# Nanobody mutations against an Alcanivorax winged helix-turn-helix domain-containing protein

Target sequence: MARVKAVLRRANPESPEQEHSLQLDEERYEAILKQPQGQQRIGLTAIEFALLSTLSRQPGRIWSRDQLMDEIYNDHRVVSDRTIDSHIRKLRRKLSDGDEQSHDWIGSVYGVGYRLETP

Starting nanobody, numbered sequentially along the chain like the target: QVQLVESGGGLVQAGGSLRLSCTASGYTLSGSQLAWYRQAPGKERELVAAILDPDYTAYADSVKGRFTISRDNTKNTVSLQMDSLKPEDTAVYYCNALDISRPRIRPKTFWGQGTQVTVSS

In silico complex, binder last:
């Protein structure tokens, strides 16, 4: 009984707000970004969405270009590494949307591949 | 309590070799992506070498052909053999493990404290 105030304090601990978050809307092929400057919905191509979805399964995990190609293309066709890099470049630009305050969600691992970088 | 402990750093003349070693305690490295990073004064930490899975190693272009990353699961150790060292390899080298063994659990990352490598001309 003497701990009612402590329980009420724990029941309301959710500040501070998450400054950055990334959610995916598979139905619309959209990324939903919440950042201190506001919320955006960003339309993605099917390949861009598949790449972002794959990277998001294990944030921080490094995915080689070959691993990404395997995840994106069901028949495991060999495609140019340029193709993955080109899609990532466009995806990264869309996620920043010209806002220098945006978190850089996609990290390049030079000579290897890519990963999702959470704030 | 997980700890990664690097060893093998030191002072070496250009053209020389060093072998860095990183041993984990409280954690089994076999389920992790493993990497060596380095950070020179005033610069950002950069990837040097990585083992993404048993059959996939990767290297920064600046170290290809000179450095070799390897893992010994029986000793719970990841190593970096550094040959033909240059003054620009001077940095603090960090061992890194990212635990991807549990796909339904957010990966945890672990860092060592770092070991200094100094290459004199």
């Amino acid at each position: 009984m003497a701990r009612v105030k402590a329980v009420l304090r724990r029941a309301n601990p959710e500040s501070p707000e998450q400054e950055h978050s990334l959610q995916l809307d598979e139905e619309r092929y959209e990324a939903i970004l919440k950042q201190p400057q506001g919320q955006q919905r960003i339309g993605l191509t099917a390949i861009e969405f598949a790449l972002l979805s794959t990277l998001s399964r294990q944030p921080g995990r490094i995915w080689s270009r070959d691993q990404l190609m395997d995840e994106i293309y069901n028949d495991h066709r060999v495609v140019s590494d340029r193709t993955i890099d080109s899609h990532i470049r466009k995806l990264r630009r869309k996620l920043s949307d010209g806002d220098e305050q945006s978190h850089d969600w996609i990290g390049s691992v030079y000579g290897v591949g890519y990963r999702l970088e959470t704030p | 309590q997980v700890q990664l402990v690097e060893s093998g750093g030191g002072l070496v003349q250009a053209g020389g070799s060093l072998r860095l070693s990183c041993t984990a305690s409280g954690y089994t490295l076999s389920g992790s992506q493993l990497a060596w990073y380095r950070q020179a004064p005033g610069k950002e930490r950069e990837l040097v070498a990585a083992i993404l899975d048993p059959d996939y190693t990767a290297y920064a272009d600046s170290v290809k052909g000179r450095f070799t990353i390897s893992r010994d699961n029986t000793k719970n150790t990841v190593s970096l053999q550094m040959d033909s060292l240059k003054p620009e390899d001077t940095a603090v080298y960090y061992c890194n493990a990212l635990d991807i063994s549990r796909p339904r659990i957010r990966p945890k990352t672990f860092w060592g404290q770092g070991t200094q490598v100094t290459v004199s001309s």

All structures and binding effects here are computed predictions, not experimental measurements.

## Tyr56His/Ile100His

What happens when histidine replaces both a tyrosine in CDR2 and an isoleucine in CDR3?

Result: The candidate ranks far worse than its parent, the starting design. Tyr56 rested against target Ser64, and Ile100 against target Gln58 and Arg61. With the histidines, no reliable binding pose emerges. A polar ring may be a poor substitute for isoleucine's hydrocarbon, but either mutation could be responsible.

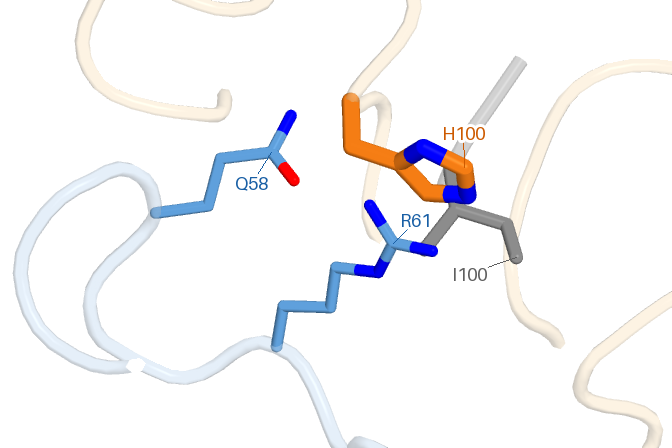
Ile100His beside target Gln58 and Arg61, with the old side chain gray, the new one orange and target residues blue. Each close-up shows one of several predicted models, with close polar atoms joined by dashes; the discussion ignores those that don't recur across predictions.

## Pro103Phe

How does phenylalanine fare in place of this CDR3 proline?

Result: It is predicted to weaken binding. Pro103 only grazed target Gln58, yet the candidate cannot be placed with confidence. So slight a contact explains little; proline's rigid backbone may help shape the loop.

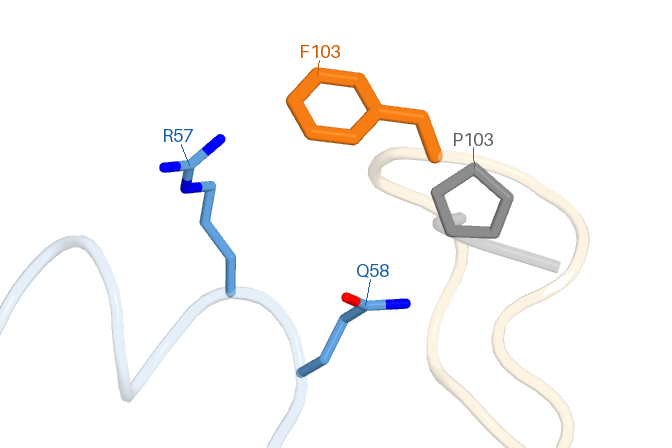
Pro103Phe with target Arg57 and Gln58.

## Leu98Gly

What follows from removing a side chain near the start of CDR3?

Result: This is a much poorer predicted binder. Leu98 lay against target Gly60 and Arg61, and without it the pose is uncertain. Target Gly60 leaves its backbone exposed, and leucine probably supplies the nonpolar bulk to cover it.

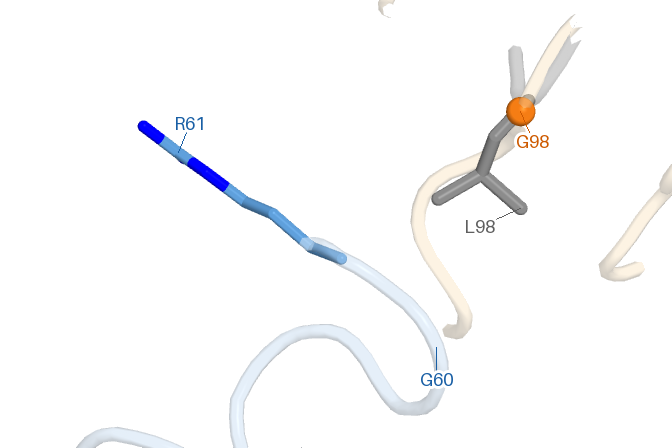
Leu98Gly laid onto the parent's pose, with target Gly60 and Arg61.

## Asp53Tyr

What does exchanging an acid for an aromatic ring do in CDR2?

Result: The candidate ranks better and becomes the parent. Asp53 hydrogen-bonded to target Gln67. Tyr53 bonds to that residue through its backbone and also packs against target Arg61, although binder Tyr56 loses contact with target Ser64. Aromatic rings sit well against arginine's long chain and flat, charged tip, which plausibly explains the gain.

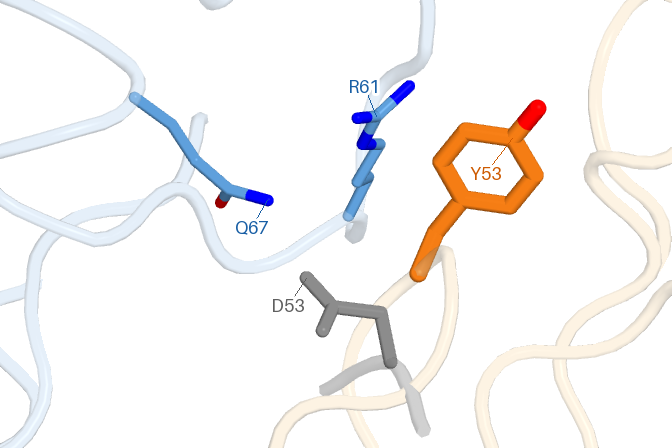
Asp53Tyr with target Arg61 and Gln67.

## Gln33Lys/Leu52Ile

How does a positive charge in CDR1 combine with leucine's isomer in CDR2?

Result: The pair is predicted to impair binding severely. Gln33 hydrogen-bonded to the backbone of target Gly60 and Ile62 and packed on Arg61 and Ile62, while Leu52 touched target Ile62 and Val112. The candidate has no dependable pose. Lysine cannot both donate and accept hydrogen bonds as glutamine does, and isoleucine branches closer to the backbone; either could spoil the fit.

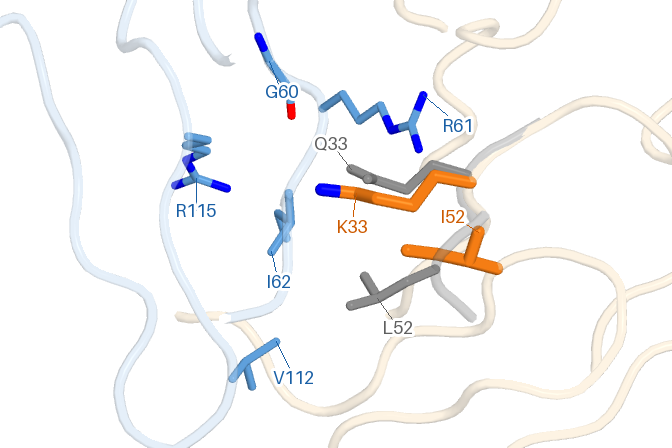
Gln33Lys/Leu52Ile laid onto the parent's pose, with target Gly60, Arg61, Ile62, Val112 and Arg115.

## Ile100Thr

What if CDR3 position 100 keeps its branch but becomes smaller and polar?

Result: The candidate ranks far worse. Ile100 packed against target Gln58 and Arg61 and made a backbone hydrogen bond to Gln58; with threonine, the pose becomes unreliable. Although both target residues are polar, their stems are hydrocarbon, which may favor a nonpolar neighbor over a hydroxyl.

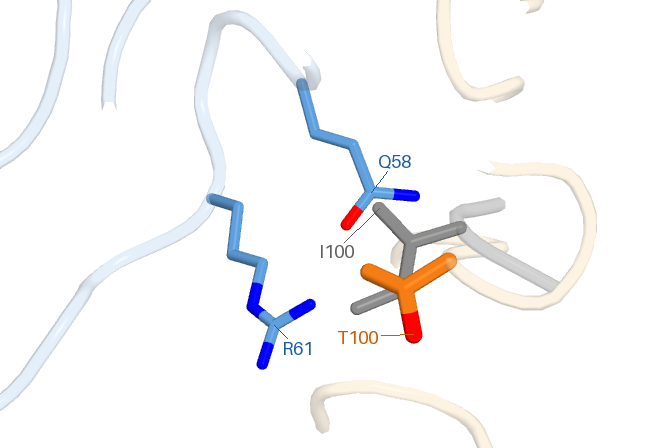
Ile100Thr with target Gln58 and Arg61.

## Leu98Phe/Pro103Arg

How does CDR3 respond to a larger hydrophobe at 98 and arginine at 103?

Result: Predicted binding weakens. Phe98 covers target Gly60 and Arg61 as leucine did. Arg103 brushes target Arg57, whereas proline brushed Gln58 too. Binder Ile100 also stops packing on target Gln58, and binder Pro107 leaves target Gln58 and Pro59. The loop seems to sit less snugly, whether from extra bulk or the loss of proline.

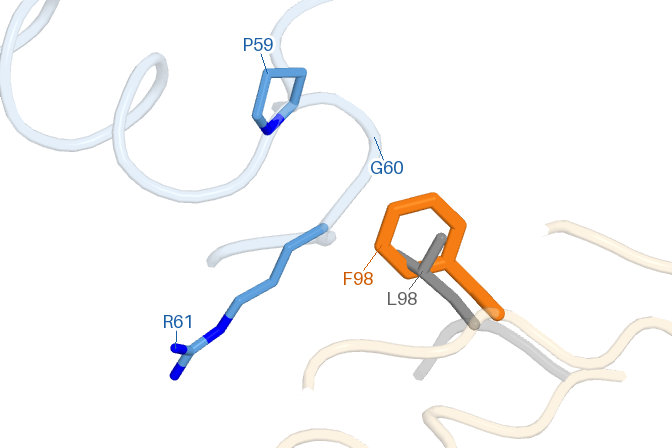
Leu98Phe with target Pro59, Gly60 and Arg61.

## Pro54Ile

What is the effect of isoleucine in place of the CDR2 proline?

Result: It yields a far poorer predicted binder. Pro54 made only glancing contact with target Gln67, yet the candidate lacks a trustworthy pose. The contacts do not explain this; proline may hold the turn that presents the neighboring Tyr53.

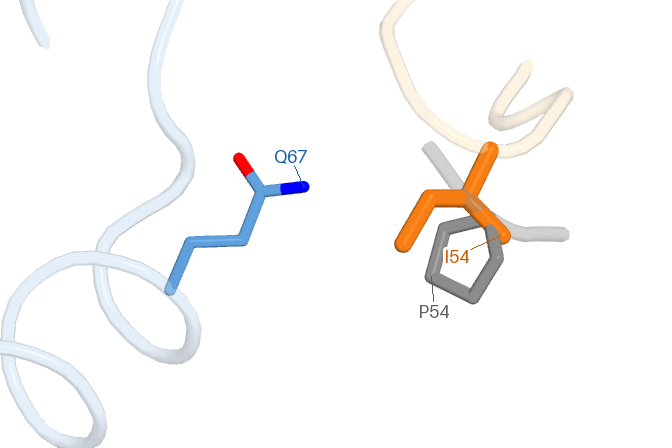
Pro54Ile with target Gln67.

## Tyr53Ser/Pro103Gly

What comes of shrinking one residue in CDR2 and another in CDR3?

Result: Together they rank far worse. Ser53 merely brushes target Gln67, giving up tyrosine's backbone hydrogen bond and its packing on target Arg61. Gly103 loses proline's light touch on target Arg57 and Gln58. Binder Leu52 and Tyr56 gain contact with target Ser64, but binder Gln33 and Leu98 lose target Arg61 and Gly60, respectively. Both an uncovered arginine and a looser loop could contribute.

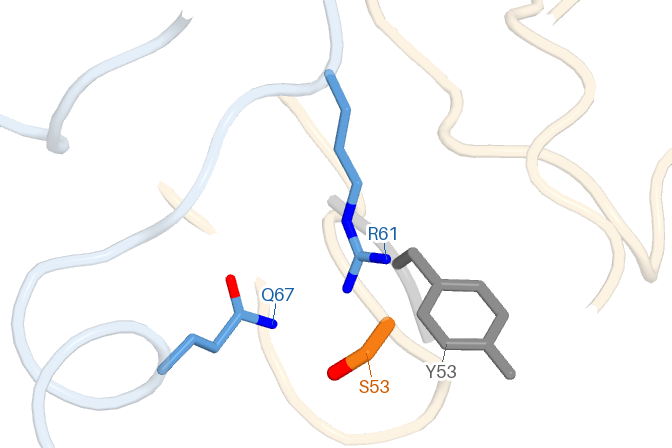
Tyr53Ser with target Arg61 and Gln67.

## Tyr56Arg/Pro107Arg

What do two added arginines do, one in CDR2 and one late in CDR3?

Result: They are predicted to weaken binding greatly. Tyr56 rested on target Gln67, and Pro107 on target Gln58 and Pro59; now no convincing pose appears. Losing the compact proline contact may matter, as may adding positive charge near an arginine-rich surface, but the two mutations cannot be separated.

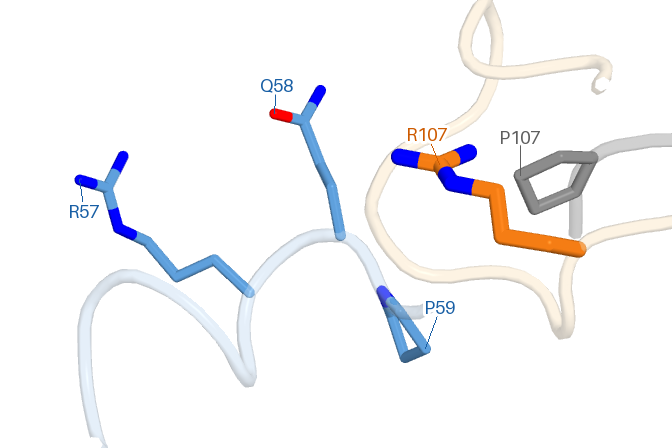
Pro107Arg with target Arg57, Gln58 and Pro59.

## Leu98Ser

How does a small polar side chain fare at CDR3 position 98?

Result: The candidate ranks far below the parent. Leucine's packing on target Gly60 and Arg61 disappears, and serine finds no lasting contact. Binder Gln33 stops packing on target Arg61, and framework Tyr37 loses its hydrogen bond to target Arg115. A new backbone bond between binder Arg104 and target Arg57 does not compensate. As with glycine, nonpolar bulk appears to be missing.

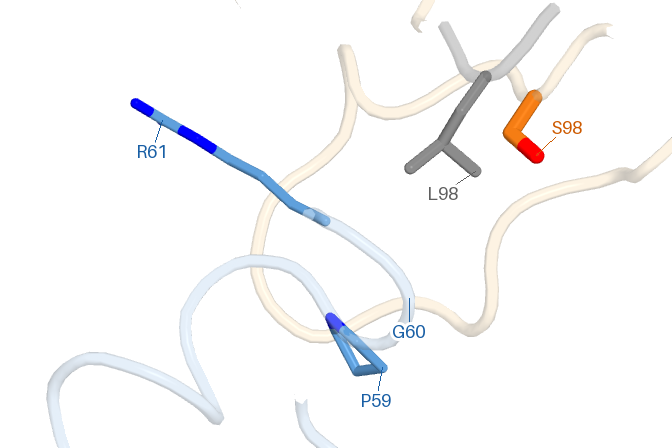
Leu98Ser with target Pro59, Gly60 and Arg61.

## Tyr56Leu/Pro103Ser

What happens with leucine at CDR2 position 56 and serine at CDR3 position 103?

Result: The combination is predicted to impair binding. The pose shifts, and Leu56 only skims target Ser64, whereas tyrosine packed on target Gln67. Ser103 loses proline's faint contacts with target Arg57 and Gln58. Every replacement of Pro103 has accompanied a decline, though only phenylalanine was tried alone.

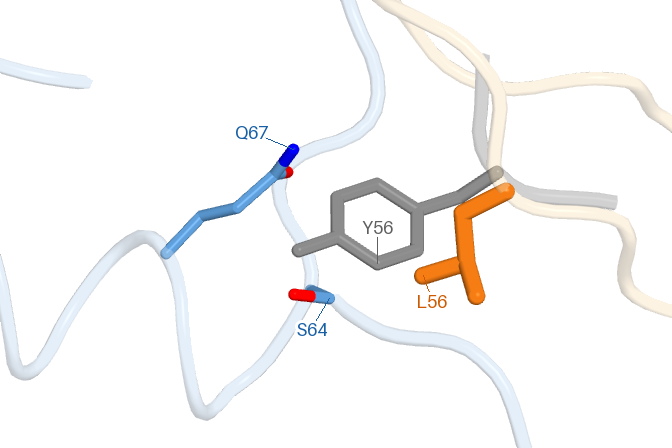
Tyr56Leu with target Ser64 and Gln67.

## Ala58Ile

What does a larger hydrophobe do at the end of CDR2?

Result: The candidate ranks about the same, and the parent stays. Ile58 packs on target Val112 as alanine did, but the pose moves. Binder Leu52 and Tyr56 gain target Ser64, and Tyr56 hydrogen-bonds to target Asp66. In exchange, binder Gln33 loses target Arg61, Leu98 loses target Gly60, and Tyr37 loses its bond to target Arg115. Gains and losses appear to cancel.

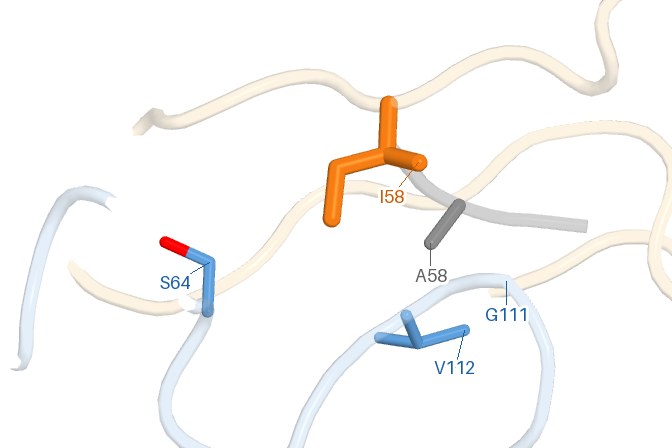
Ala58Ile with target Ser64, Gly111 and Val112.

## Tyr56Lys/Ile100Val

How does lysine in CDR2 combine with a shorter branched residue in CDR3?

Result: This better predicted binder becomes the parent, retaining Tyr53. Lys56 packs on target Ser64 where tyrosine lay on target Gln67, and binder Leu52 also gains Ser64. Val100 preserves isoleucine's packing on target Gln58 and Arg61 and its backbone bond to Gln58. Valine resembles threonine in shape, suggesting that polarity was the earlier problem. Neither mutation can be credited individually.

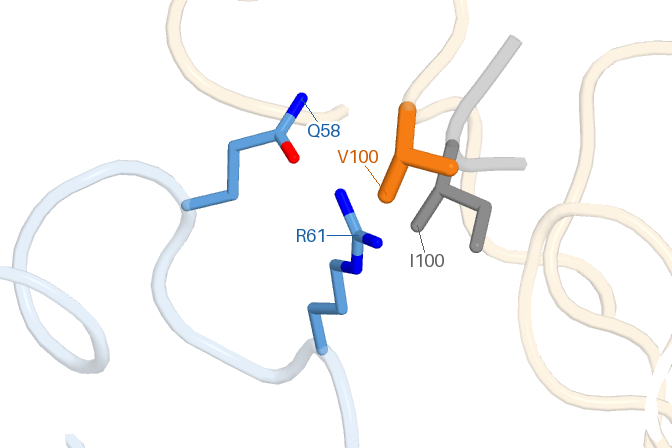
Ile100Val with target Gln58 and Arg61.

## Arg104Ala

What follows from trimming a CDR3 arginine to alanine?

Result: The mutation is predicted to strengthen binding and is carried forward. Arg104 had no persistent target contact, but Ala104 forms a backbone-to-backbone hydrogen bond with target Arg57. Its neighbors engage too: Arg102 bonds through its backbone to target Gln58, Pro103 packs on target Arg57, and Ile105 on target Val7. Removing a long, positive side chain may let the loop settle against this positively charged surface.

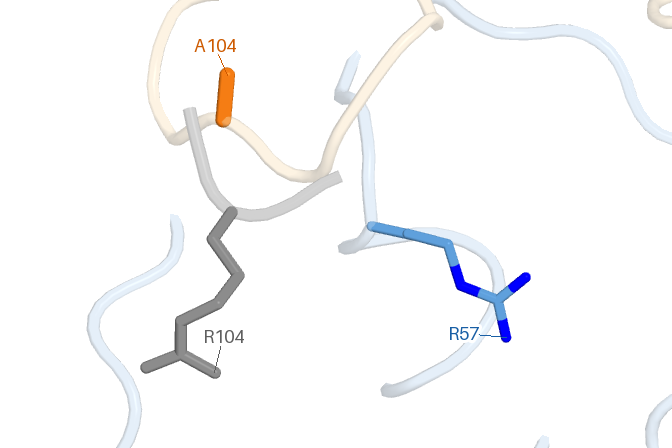
Arg104Ala beside target Arg57, with the old binder laid onto the new pose.

## Asp99Val

What happens when a CDR3 aspartate becomes hydrophobic?

Result: The candidate ranks far worse. Asp99 hardly touched target Gln58, and valine makes no steady contact. Yet the newly gained contacts of binder Arg102, Pro103 and Ile105 with target Gln58, Arg57 and Val7 all vanish. Aspartate may organize the loop from within or offset its positive charge.

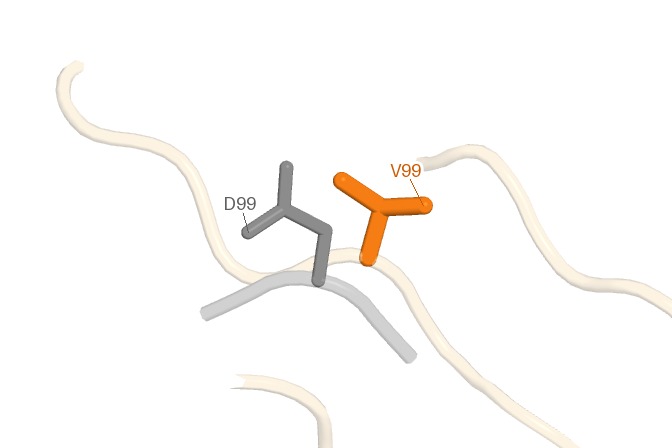
Asp99Val, with no target residue close enough to be drawn.

## Pro107Trp

How does the largest aromatic side chain fare at CDR3 position 107?

Result: Predicted binding is greatly impaired. Proline packed on target Gln58 and Pro59; tryptophan keeps Pro59 and reaches target Thr118 but leaves Gln58. Binder Arg102 loses its backbone bond to target Gln58, while Pro103 and Ala104 lose their contacts with target Arg57. The bulky ring probably displaces the loop.

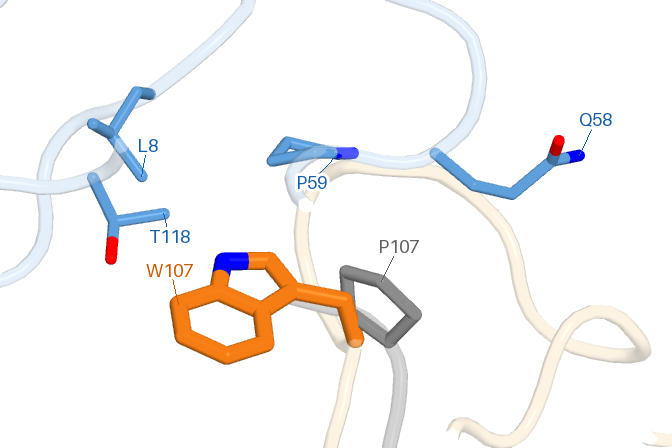
Pro107Trp with target Leu8, Gln58, Pro59 and Thr118.

## What the predictions favor

The best design carries Asp53Tyr/Tyr56Lys/Ile100Val/Arg104Ala. It ranks far better than the start, and its interface is predicted with confidence.

Final sequence: QVQLVESGGGLVQAGGSLRLSCTASGYTLSGSQLAWYRQAPGKERELVAAILYPDKTAYADSVKGRFTISRDNTKNTVSLQMDSLKPEDTAVYYCNALDVSRPAIRPKTFWGQGTQVTVSS

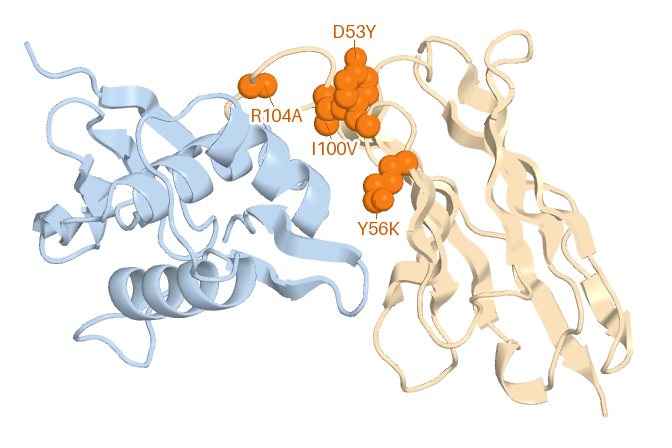
The final complex, with the target pale blue, the binder pale orange and side chains that differ from the start as orange spheres.

The interface centers on the target's stretch from Arg57 to Ile62. The predictions favor surrounding target Arg61 with an aromatic ring at binder position 53, leucine at 98 and a nonpolar branched residue at 100. Binder Gln33 adds a hydrogen bond to the backbone of target Ile62.

Alongside, binder Leu47, Leu52 and Ala58 give nonpolar cover to target Val112, with no net gain from isoleucine at 58. Binder Tyr37 bonds to target Arg115, and Lys56, favored only in combination with Val100, lies on target Ser64 and Gln67.

CDR3 appears to need a shape that brings its backbone to target Arg57 and Gln58 and lays Ile105 on the target strand from Ala6 to Leu8. The predictions favor alanine over arginine at binder position 104, and keeping Asp99, Pro103 and Pro107, as well as Pro54 in CDR2. They argue against very small residues at 98, polar ones at 100 and bulk at 107. Extra positive charge in CDR3 also deserves caution, since binder Arg106 already sits close to target Arg10.